An arginine on an exposed strand marks this site on an OsmC family peroxiredoxin from Actinomycetota. It offers a binder both a positive charge and a long carbon stalk, and its neighbours mix greasy and charged side chains.

The target's sequence is: MSSVSAPRAKVFEYEVEIDRHGTAAIPGGSSVSVPADWTPDHLLLAALVRCSIASLAYHAKRAGHEVRAIGAARGTITRRASDGRYAFTGIGLRIEAVLTPPATDDLSQLLEKAERDCFVGASLAIAPRYDWDVS

The starting design, an 81-residue minibinder, is: DPNREAYRKAVEKAIEGLRNARTQEDEARQAFRLASWLESLLEDDPAFAKEFIGQVREVLGEAKDPKAKSYLEKILAALEQ

Computed backbone of the complex, before any changes:
Amino acid sequence: MSSVSAPRAKVFEYEVEIDRHGTAAIPGGSSVSVPADWTPDHLLLAALVRCSIASLAYHAKRAGHEVRAIGAARGTITRRASDGRYAFTGIGLRIEAVLTPPATDDLSQLLEKAERDCFVGASLAIAPRYDWDVS
Amino acid sequence: DPNREAYRKAVEKAIEGLRNARTQEDEARQAFRLASWLESLLEDDPAFAKEFIGQVREVLGEAKDPKAKSYLEKILAALEQ
Repeated sequence: MSSVSAPRAKVFEYEVEIDRHGTAAIPGGSSVSVPADWTPDHLLLAALVRCSIASLAYHAKRAGHEVRAIGAARGTITRRASDGRYAFTGIGLRIEAVLTPPATDDLSQLLEKAERDCFVGASLAIAPRYDWDVS
Repeated sequence: DPNREAYRKAVEKAIEGLRNARTQEDEARQAFRLASWLESLLEDDPAFAKEFIGQVREVLGEAKDPKAKSYLEKILAALEQ
């Protein structure tokens, strides 16, 4: 049963194309060439950190803070016990941030929202483990 | 009010991490961390960022890893402008 009166979810659509040299392009937009020592798994981890920082910045701004942040991630790929397929079995990330002005009583809720609303993190088969260091 | 204390804590943690690094890989990681925080601070509060020049010179002089030295040299040059 469809209902046209229901509130609509926001929809975000993304496209990327990869050429025969591994250059990634946004149709009608910019492109990026990836150095040879970067694997797709490095790109996934980088996307996770970038998404998590963006999510923090979004929620922090709504709570009245500007954010400066850096981060790092690491992941382990091995054979999953459940189906014998190689996949990430652990992902951890550390995010360091300075909020201006500093957060007060709302910090833990802010971080919970930032983790929850990271599109990349929410899309993973396993939940990343976050180590937040926020001032 | 530029939140100088929060920045000081972030920068000083990175300096301490750099001085306590046990491997060249860890030294490079900590130098990258320090440079990243100082770049952010230089953008937000240049006068305060420049107060760290002496400490950056000190850890650069102690650094052994070429990548760590490169990160520290780059940020030192930016701070001295």

Every structure here is a computational estimate, as is every gain, loss or tie, and none has been measured. Each round alters the incumbent, the best design so far. Residues discussed with numbers up to 44 are the binder's, and those from 68 upward are the target's.

At the start, the binder's first helix faces the target's Val98 and Asp133, while its second lies across Arg68, Ile70 and Glu96.

## Round 1: W37Y

Imagine a binder that differs from the incumbent only by W37Y: how does its affinity compare? It is predicted to be lower. Trp37, on the second helix, lies against the target's Arg68, Ile70, Glu96, Ala97 and Val98 and hydrogen-bonds to Glu96. Tyrosine keeps only Val98. Its smaller ring apparently cannot span these strands or replace the indole's hydrogen bond.

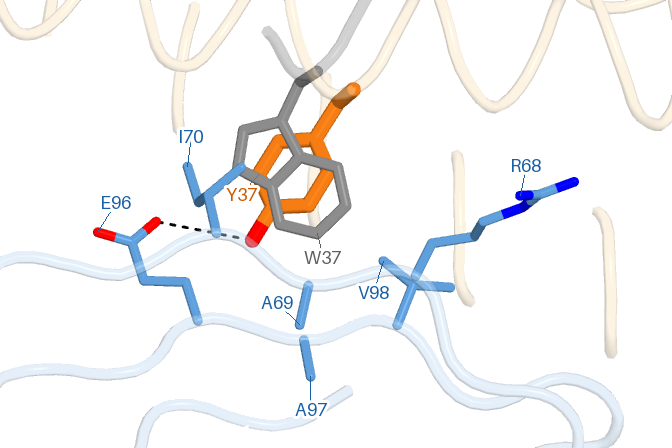
W37Y beside the target's Arg68, Ile70, Glu96 and Val98, with the old side chain gray, the new one orange and target residues blue. In every panel, a dashed line is a polar contact in that particular model; only those that persist from model to model count as bonds in the text.

## Round 2: S40E

Should S40E count as a downgrade? No, it is computed to be a lateral move. Ser40 rests against the target's Arg68, and glutamate turns that contact into a salt bridge. The binder's Glu43 and Asp44 already pair with this arginine, so another acid may have little to add.

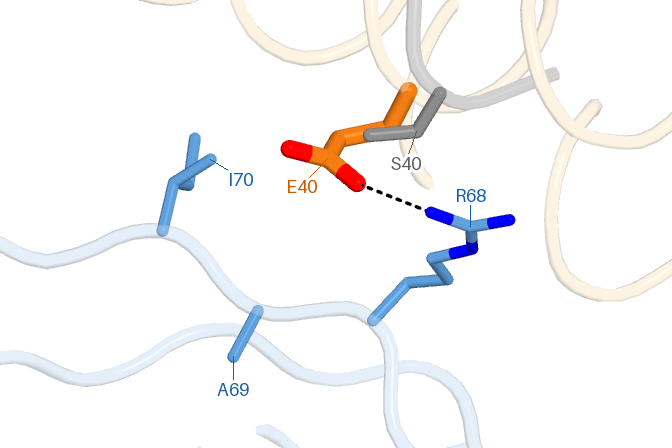
S40E with the target's Arg68, Ala69 and Ile70.

## Round 3: A6M

Will the target be held less tightly after A6M? Yes, according to the prediction. Ala6, on the first helix, sits against the target's Val98. With methionine the binder cannot be placed reliably, so there are no new contacts to read. The long side chain may simply not fit.

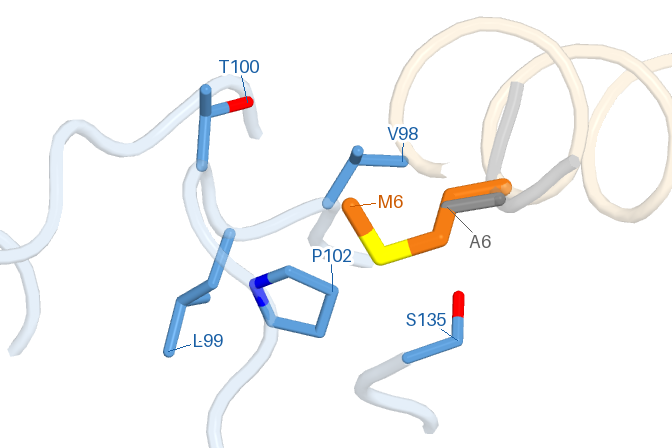
A6M near the target's Val98, Leu99, Thr100 and Ser135.

## Round 4: E43P

Is the E43P variant a stronger or weaker binder? Neither, as modelled. Proline gives up Glu43's salt bridge to the target's Arg68, while the binder's Tyr7 now touches and hydrogen-bonds to that arginine. Asp44 keeps its own bridge, which may make Glu43 dispensable.

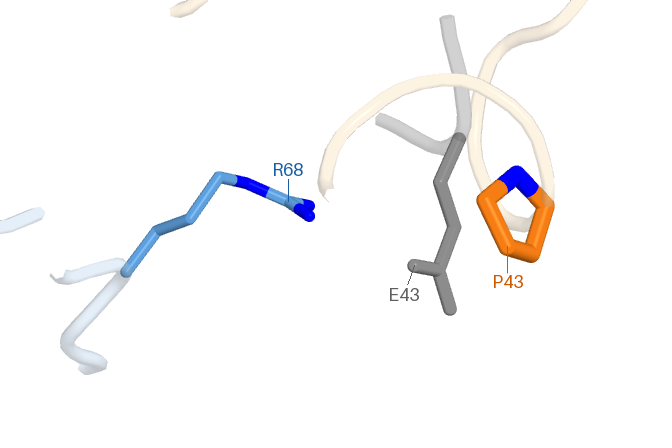
E43P and the target's Arg68.

## Round 5: R33M

What verdict does R33M earn? An unfavourable one, with predicted binding going down. Arg33, on the second helix, leans on the target's Ile70 and forms a salt bridge with Glu96, despite the like charge of nearby Arg94. The methionine variant has no dependable modelled position. Methionine is long but uncharged, so the lost pairing with Glu96 is a plausible cause.

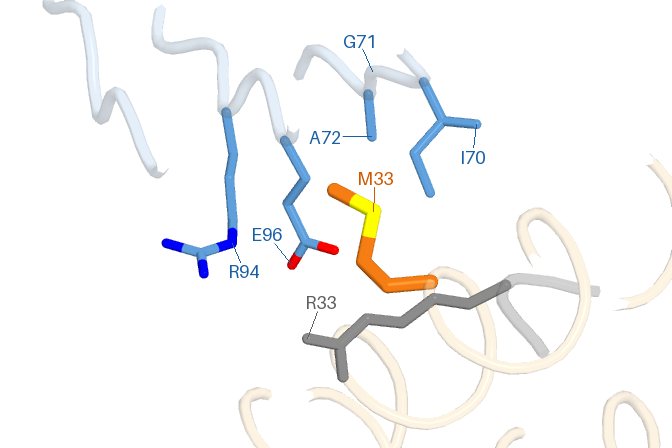
R33M facing the target's Ile70, Arg94 and Glu96.

## Round 6: E43A

Suppose the only change is E43A: what happens to affinity? The estimate is roughly unchanged. Alanine makes no lasting target contact, so the salt bridge from position 43 to Arg68 disappears again. The binder's Tyr7 also leaves Val98, and Ser36 meets Ile70, with no evident net cost.

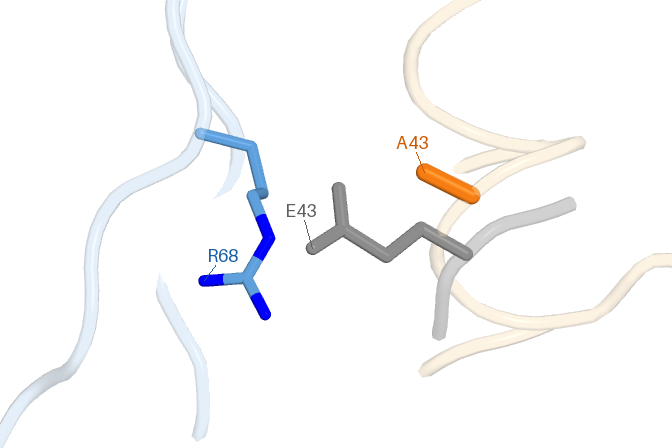
E43A next to the target's Arg68.

## Round 7: S40P

Is S40P a step down from the incumbent? No, the prediction puts them level. Proline lies against the target's Arg68 much as serine does. It usually strains a helix, but no penalty shows here.

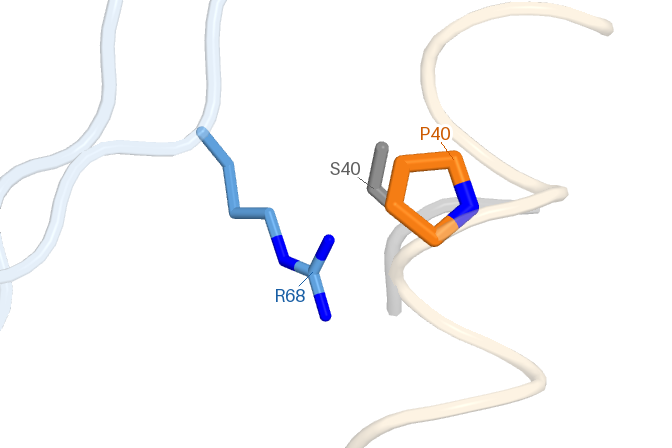
S40P with the target's Arg68.

## Round 8: A6N

Does A6N loosen the hold on the target? No, the modelled grip is about equally tight. Asparagine keeps alanine's contact with Val98 and also reaches the target's Ser135. Position 6 seems to have room for a modest side chain, though not for methionine.

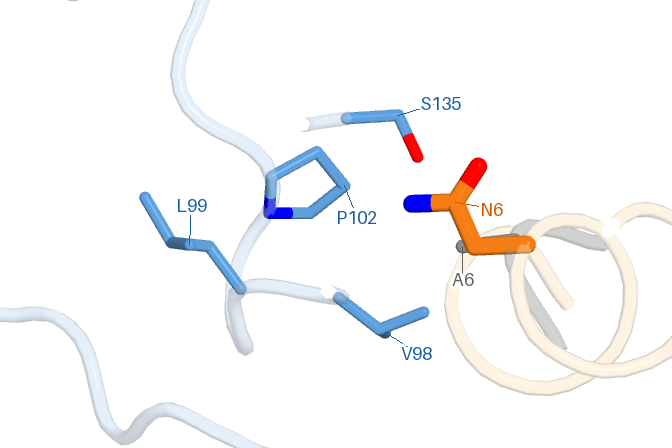
A6N beside the target's Val98, Leu99 and Ser135.

## Round 9: A10M/W37R

Is A10M/W37R stronger or weaker than the incumbent? Far weaker, by prediction. Ala10, on the first helix, only grazes the target's Val98, whereas Trp37 covers the middle of the site. The variant finds no trustworthy pose. Trading the indole for a positive charge near Arg68 is a likely culprit, but the two replacements cannot be separated.

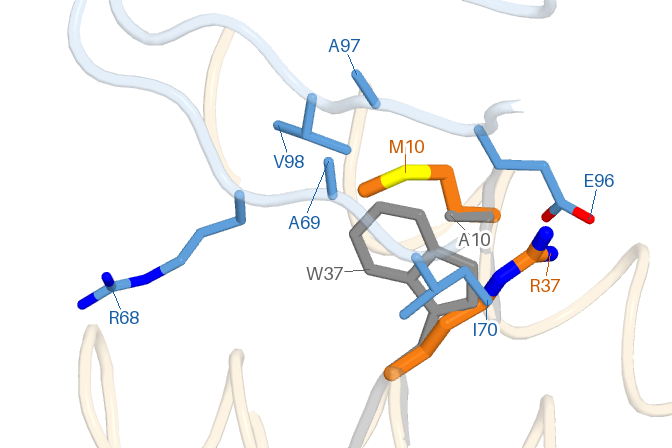
A10M/W37R laid onto the earlier design's pose, with the target's Arg68, Ile70, Glu96 and Val98.

## Round 10: A10G

How should we judge A10G? Unfavourably, since computed binding falls. Glycine loses alanine's light touch on the target's Val98, and the binder's Tyr7 and Ser40 slip off Val98 and Arg68 respectively. Those same slips are harmless in round 6, which points to the missing methyl group or a floppier helix.

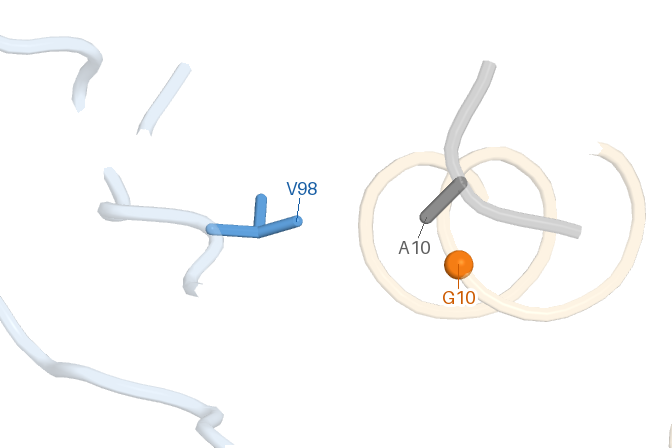
A10G and the target's Val98.

## Round 11: E43D

Picture the incumbent with E43D: how does its affinity compare? It is expected to be similar. Aspartate keeps the charge but, being shorter, makes no steady contact with the target's Arg68. As with proline and alanine, the design manages without this salt bridge.

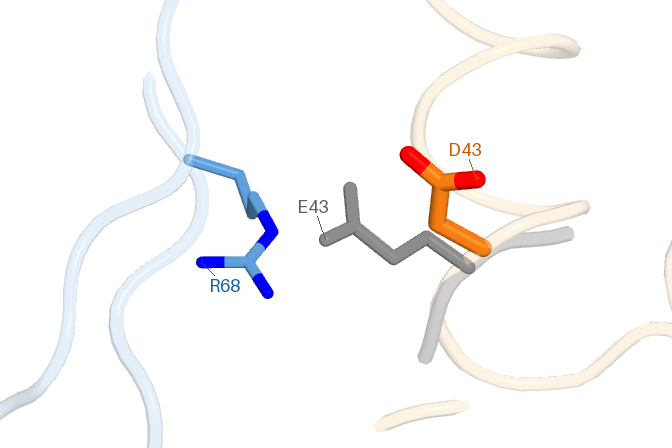
E43D near the target's Arg68.

## Round 12: W37R/S40R

Would W37R/S40R be a downgrade? Yes, and a large one in the prediction. Both original residues touch the target's Arg68, and with arginines in their places the binder has no reliable placement. Charge repulsion and the loss of the broad tryptophan ring could both contribute, though neither replacement is tested alone.

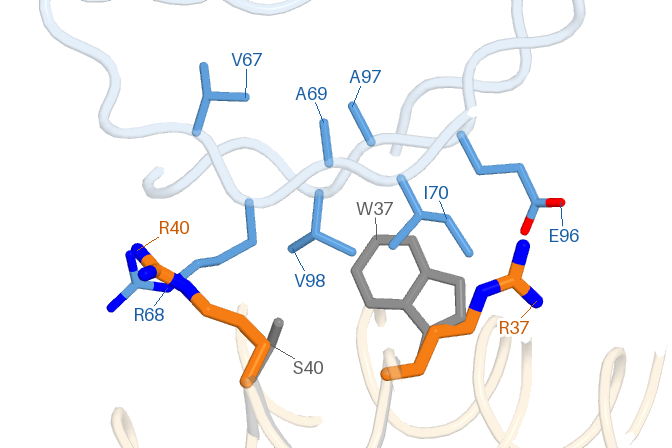
W37R/S40R laid onto the earlier design's pose, with the target's Arg68, Ile70, Glu96 and Val98.

## Round 13: P2R

Will the target be bound less tightly after P2R? No, the prediction is tighter binding, and this variant becomes the incumbent. Pro2, in the binder's opening loop, has no regular target contact, and arginine just brushes Thr100. The binder's Asn3 gains Val98, and Arg33 is no longer close to the target's Arg94. A subtle repositioning may help, but these contacts do not fully explain the gain.

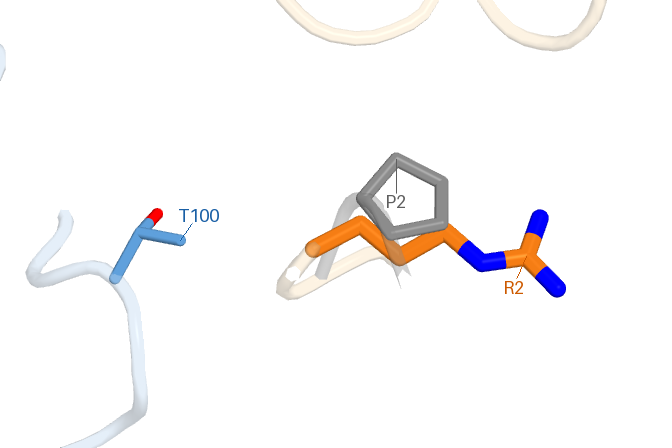
P2R beside the target's Thr100.

## Round 14: S40F

Does S40F make a stronger or weaker binder? A stronger one, as computed, and it joins P2R in the incumbent. Phenylalanine keeps serine's contact with the target's Arg68 and extends to Ala69. The binder's Ser36 meets Ile70, while Asn3 and Tyr7 leave Val98. A flat ring suits arginine's stalk and charged tip, and probably covers surface that serine, glutamate and proline leave open.

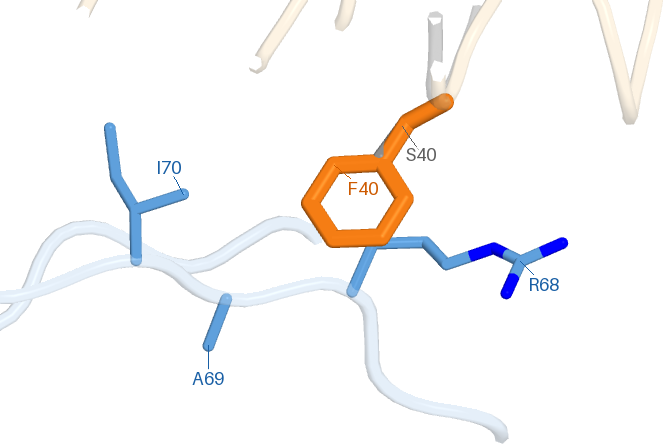
S40F against the target's Arg68, Ala69 and Ile70.

## Round 15: A10V/F32R

What is the verdict on A10V/F32R? Favourable: predicted binding rises, and both replacements are carried forward. Ala10 has no steady target contact in the incumbent, but valine settles against Val98. Position 32, on the second helix, stays clear of the target as either residue. The new hydrophobic contact is the visible explanation, although an indirect effect of Arg32 cannot be excluded.

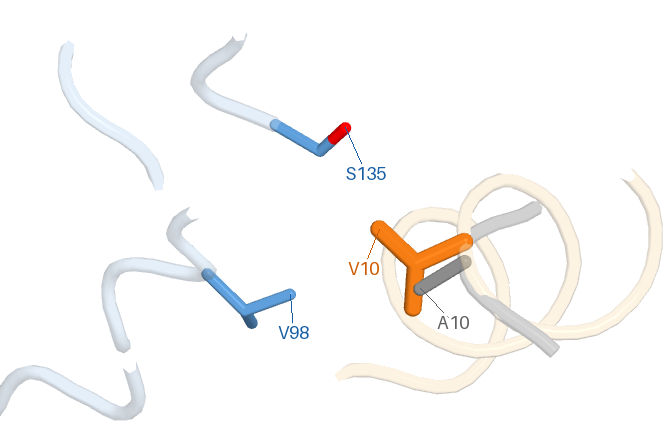
A10V with the target's Val98 and Ser135.

## Round 16: Y7D

Imagine the incumbent with only Y7D changed: where does its affinity land? Far lower, the prediction says. Tyr7, on the first helix, lies against the target's Val98 in this design. Aspartate instead forms a salt bridge with Arg68, and the binder's Glu43 loses its own. Tyr7 has left Val98 before without harm, so the cost may come from removing the ring altogether, or from putting a charge beside a greasy patch.

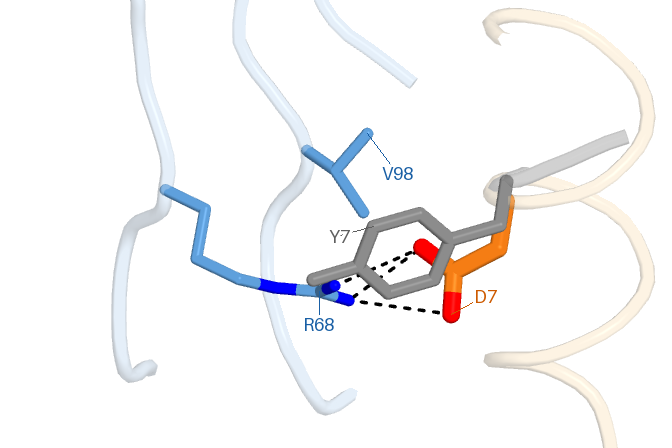
Y7D between the target's Arg68 and Val98.

## Round 17: F40V

Should F40V be considered a downgrade? Yes, in the model. Valine still touches the target's Arg68 but falls short of Ala69, which the binder's Trp37 now contacts. Glu43's salt bridge also goes. The result suggests that position 40 benefits from the ring's size and shape more than from greasiness alone.

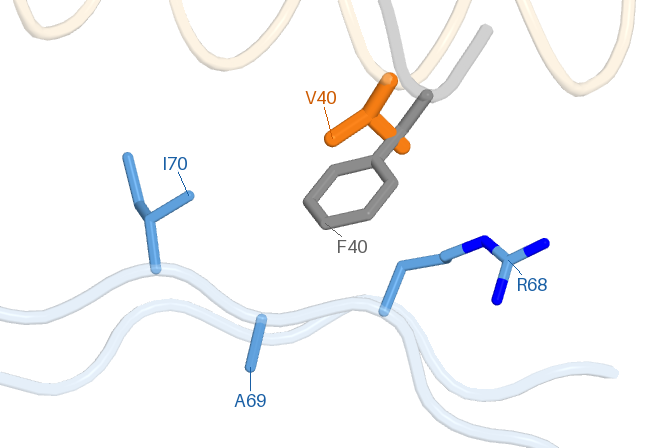
F40V with the target's Arg68, Ala69 and Ile70.

## Round 18: V10T/E43Q

Is the target held less tightly after V10T/E43Q? Yes, predicted binding weakens. Threonine only skims the target's Glu96, Val98 and Ser135, where valine sits firmly against Val98, and the binder's Ala6 loses Val98 too. Glutamine turns the salt bridge with Arg68 into a hydrogen bond. Earlier tolerance at position 43 casts suspicion on the polar threonine, but those rounds used a different incumbent and neither replacement is isolated here.

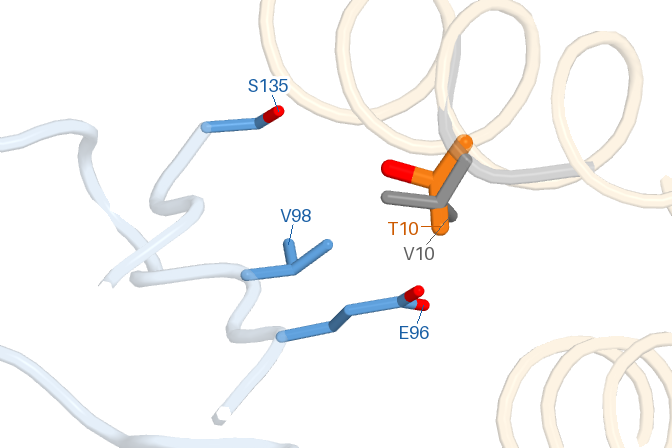
V10T near the target's Glu96, Val98 and Ser135.

## What this target wants

The best design overall comes from round 15 and carries P2R/A10V/F32R/S40F. It is predicted to bind far better than the start, with a confidently modelled interface.

Its sequence is: DRNREAYRKVVEKAIEGLRNARTQEDEARQARRLASWLEFLLEDDPAFAKEFIGQVREVLGEAKDPKAKSYLEKILAALEQ

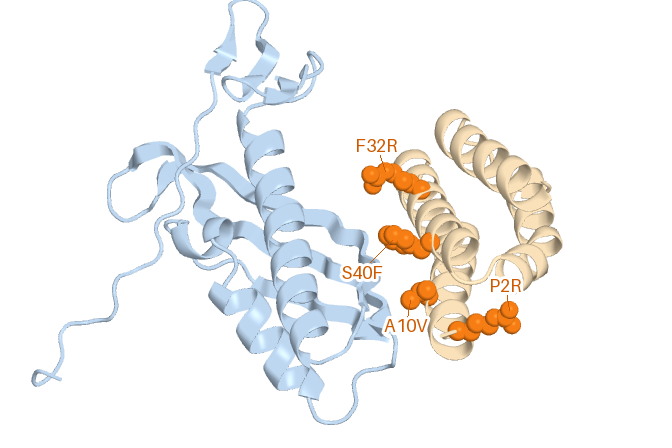
The whole final complex, with the target pale blue, the binder pale orange and side chains that differ from the start as orange spheres.

The predictions favour a second helix with tryptophan at 37, spanning the target's strands and hydrogen-bonding to Glu96, and phenylalanine at 40 over Arg68 and Ala69. They also favour arginine at 33 to pair with Glu96, even near the like-charged Arg94. Glu43 and Asp44 both form salt bridges with Arg68, though Glu43 is replaceable in the starting design.

On the first helix, the predictions favour surrounding the target's Val98 with a small residue at 6, tyrosine at 7 and a compact hydrophobic side chain at 10, bearing in mind that valine arrives together with Arg32. Arginine at 2 helps for less clear reasons. Lys13 pairs with the target's Asp133 and Asn3 hydrogen-bonds to the Leu99 backbone, but neither is tested.

The replacements to avoid, on these predictions, are those that shrink or remove the aromatic side chains at 7, 37 and 40, along with methionine at 6 or 33 and glycine at 10. New salt bridges to Arg68 bring no predicted gain, and covering it with a ring looks the better choice.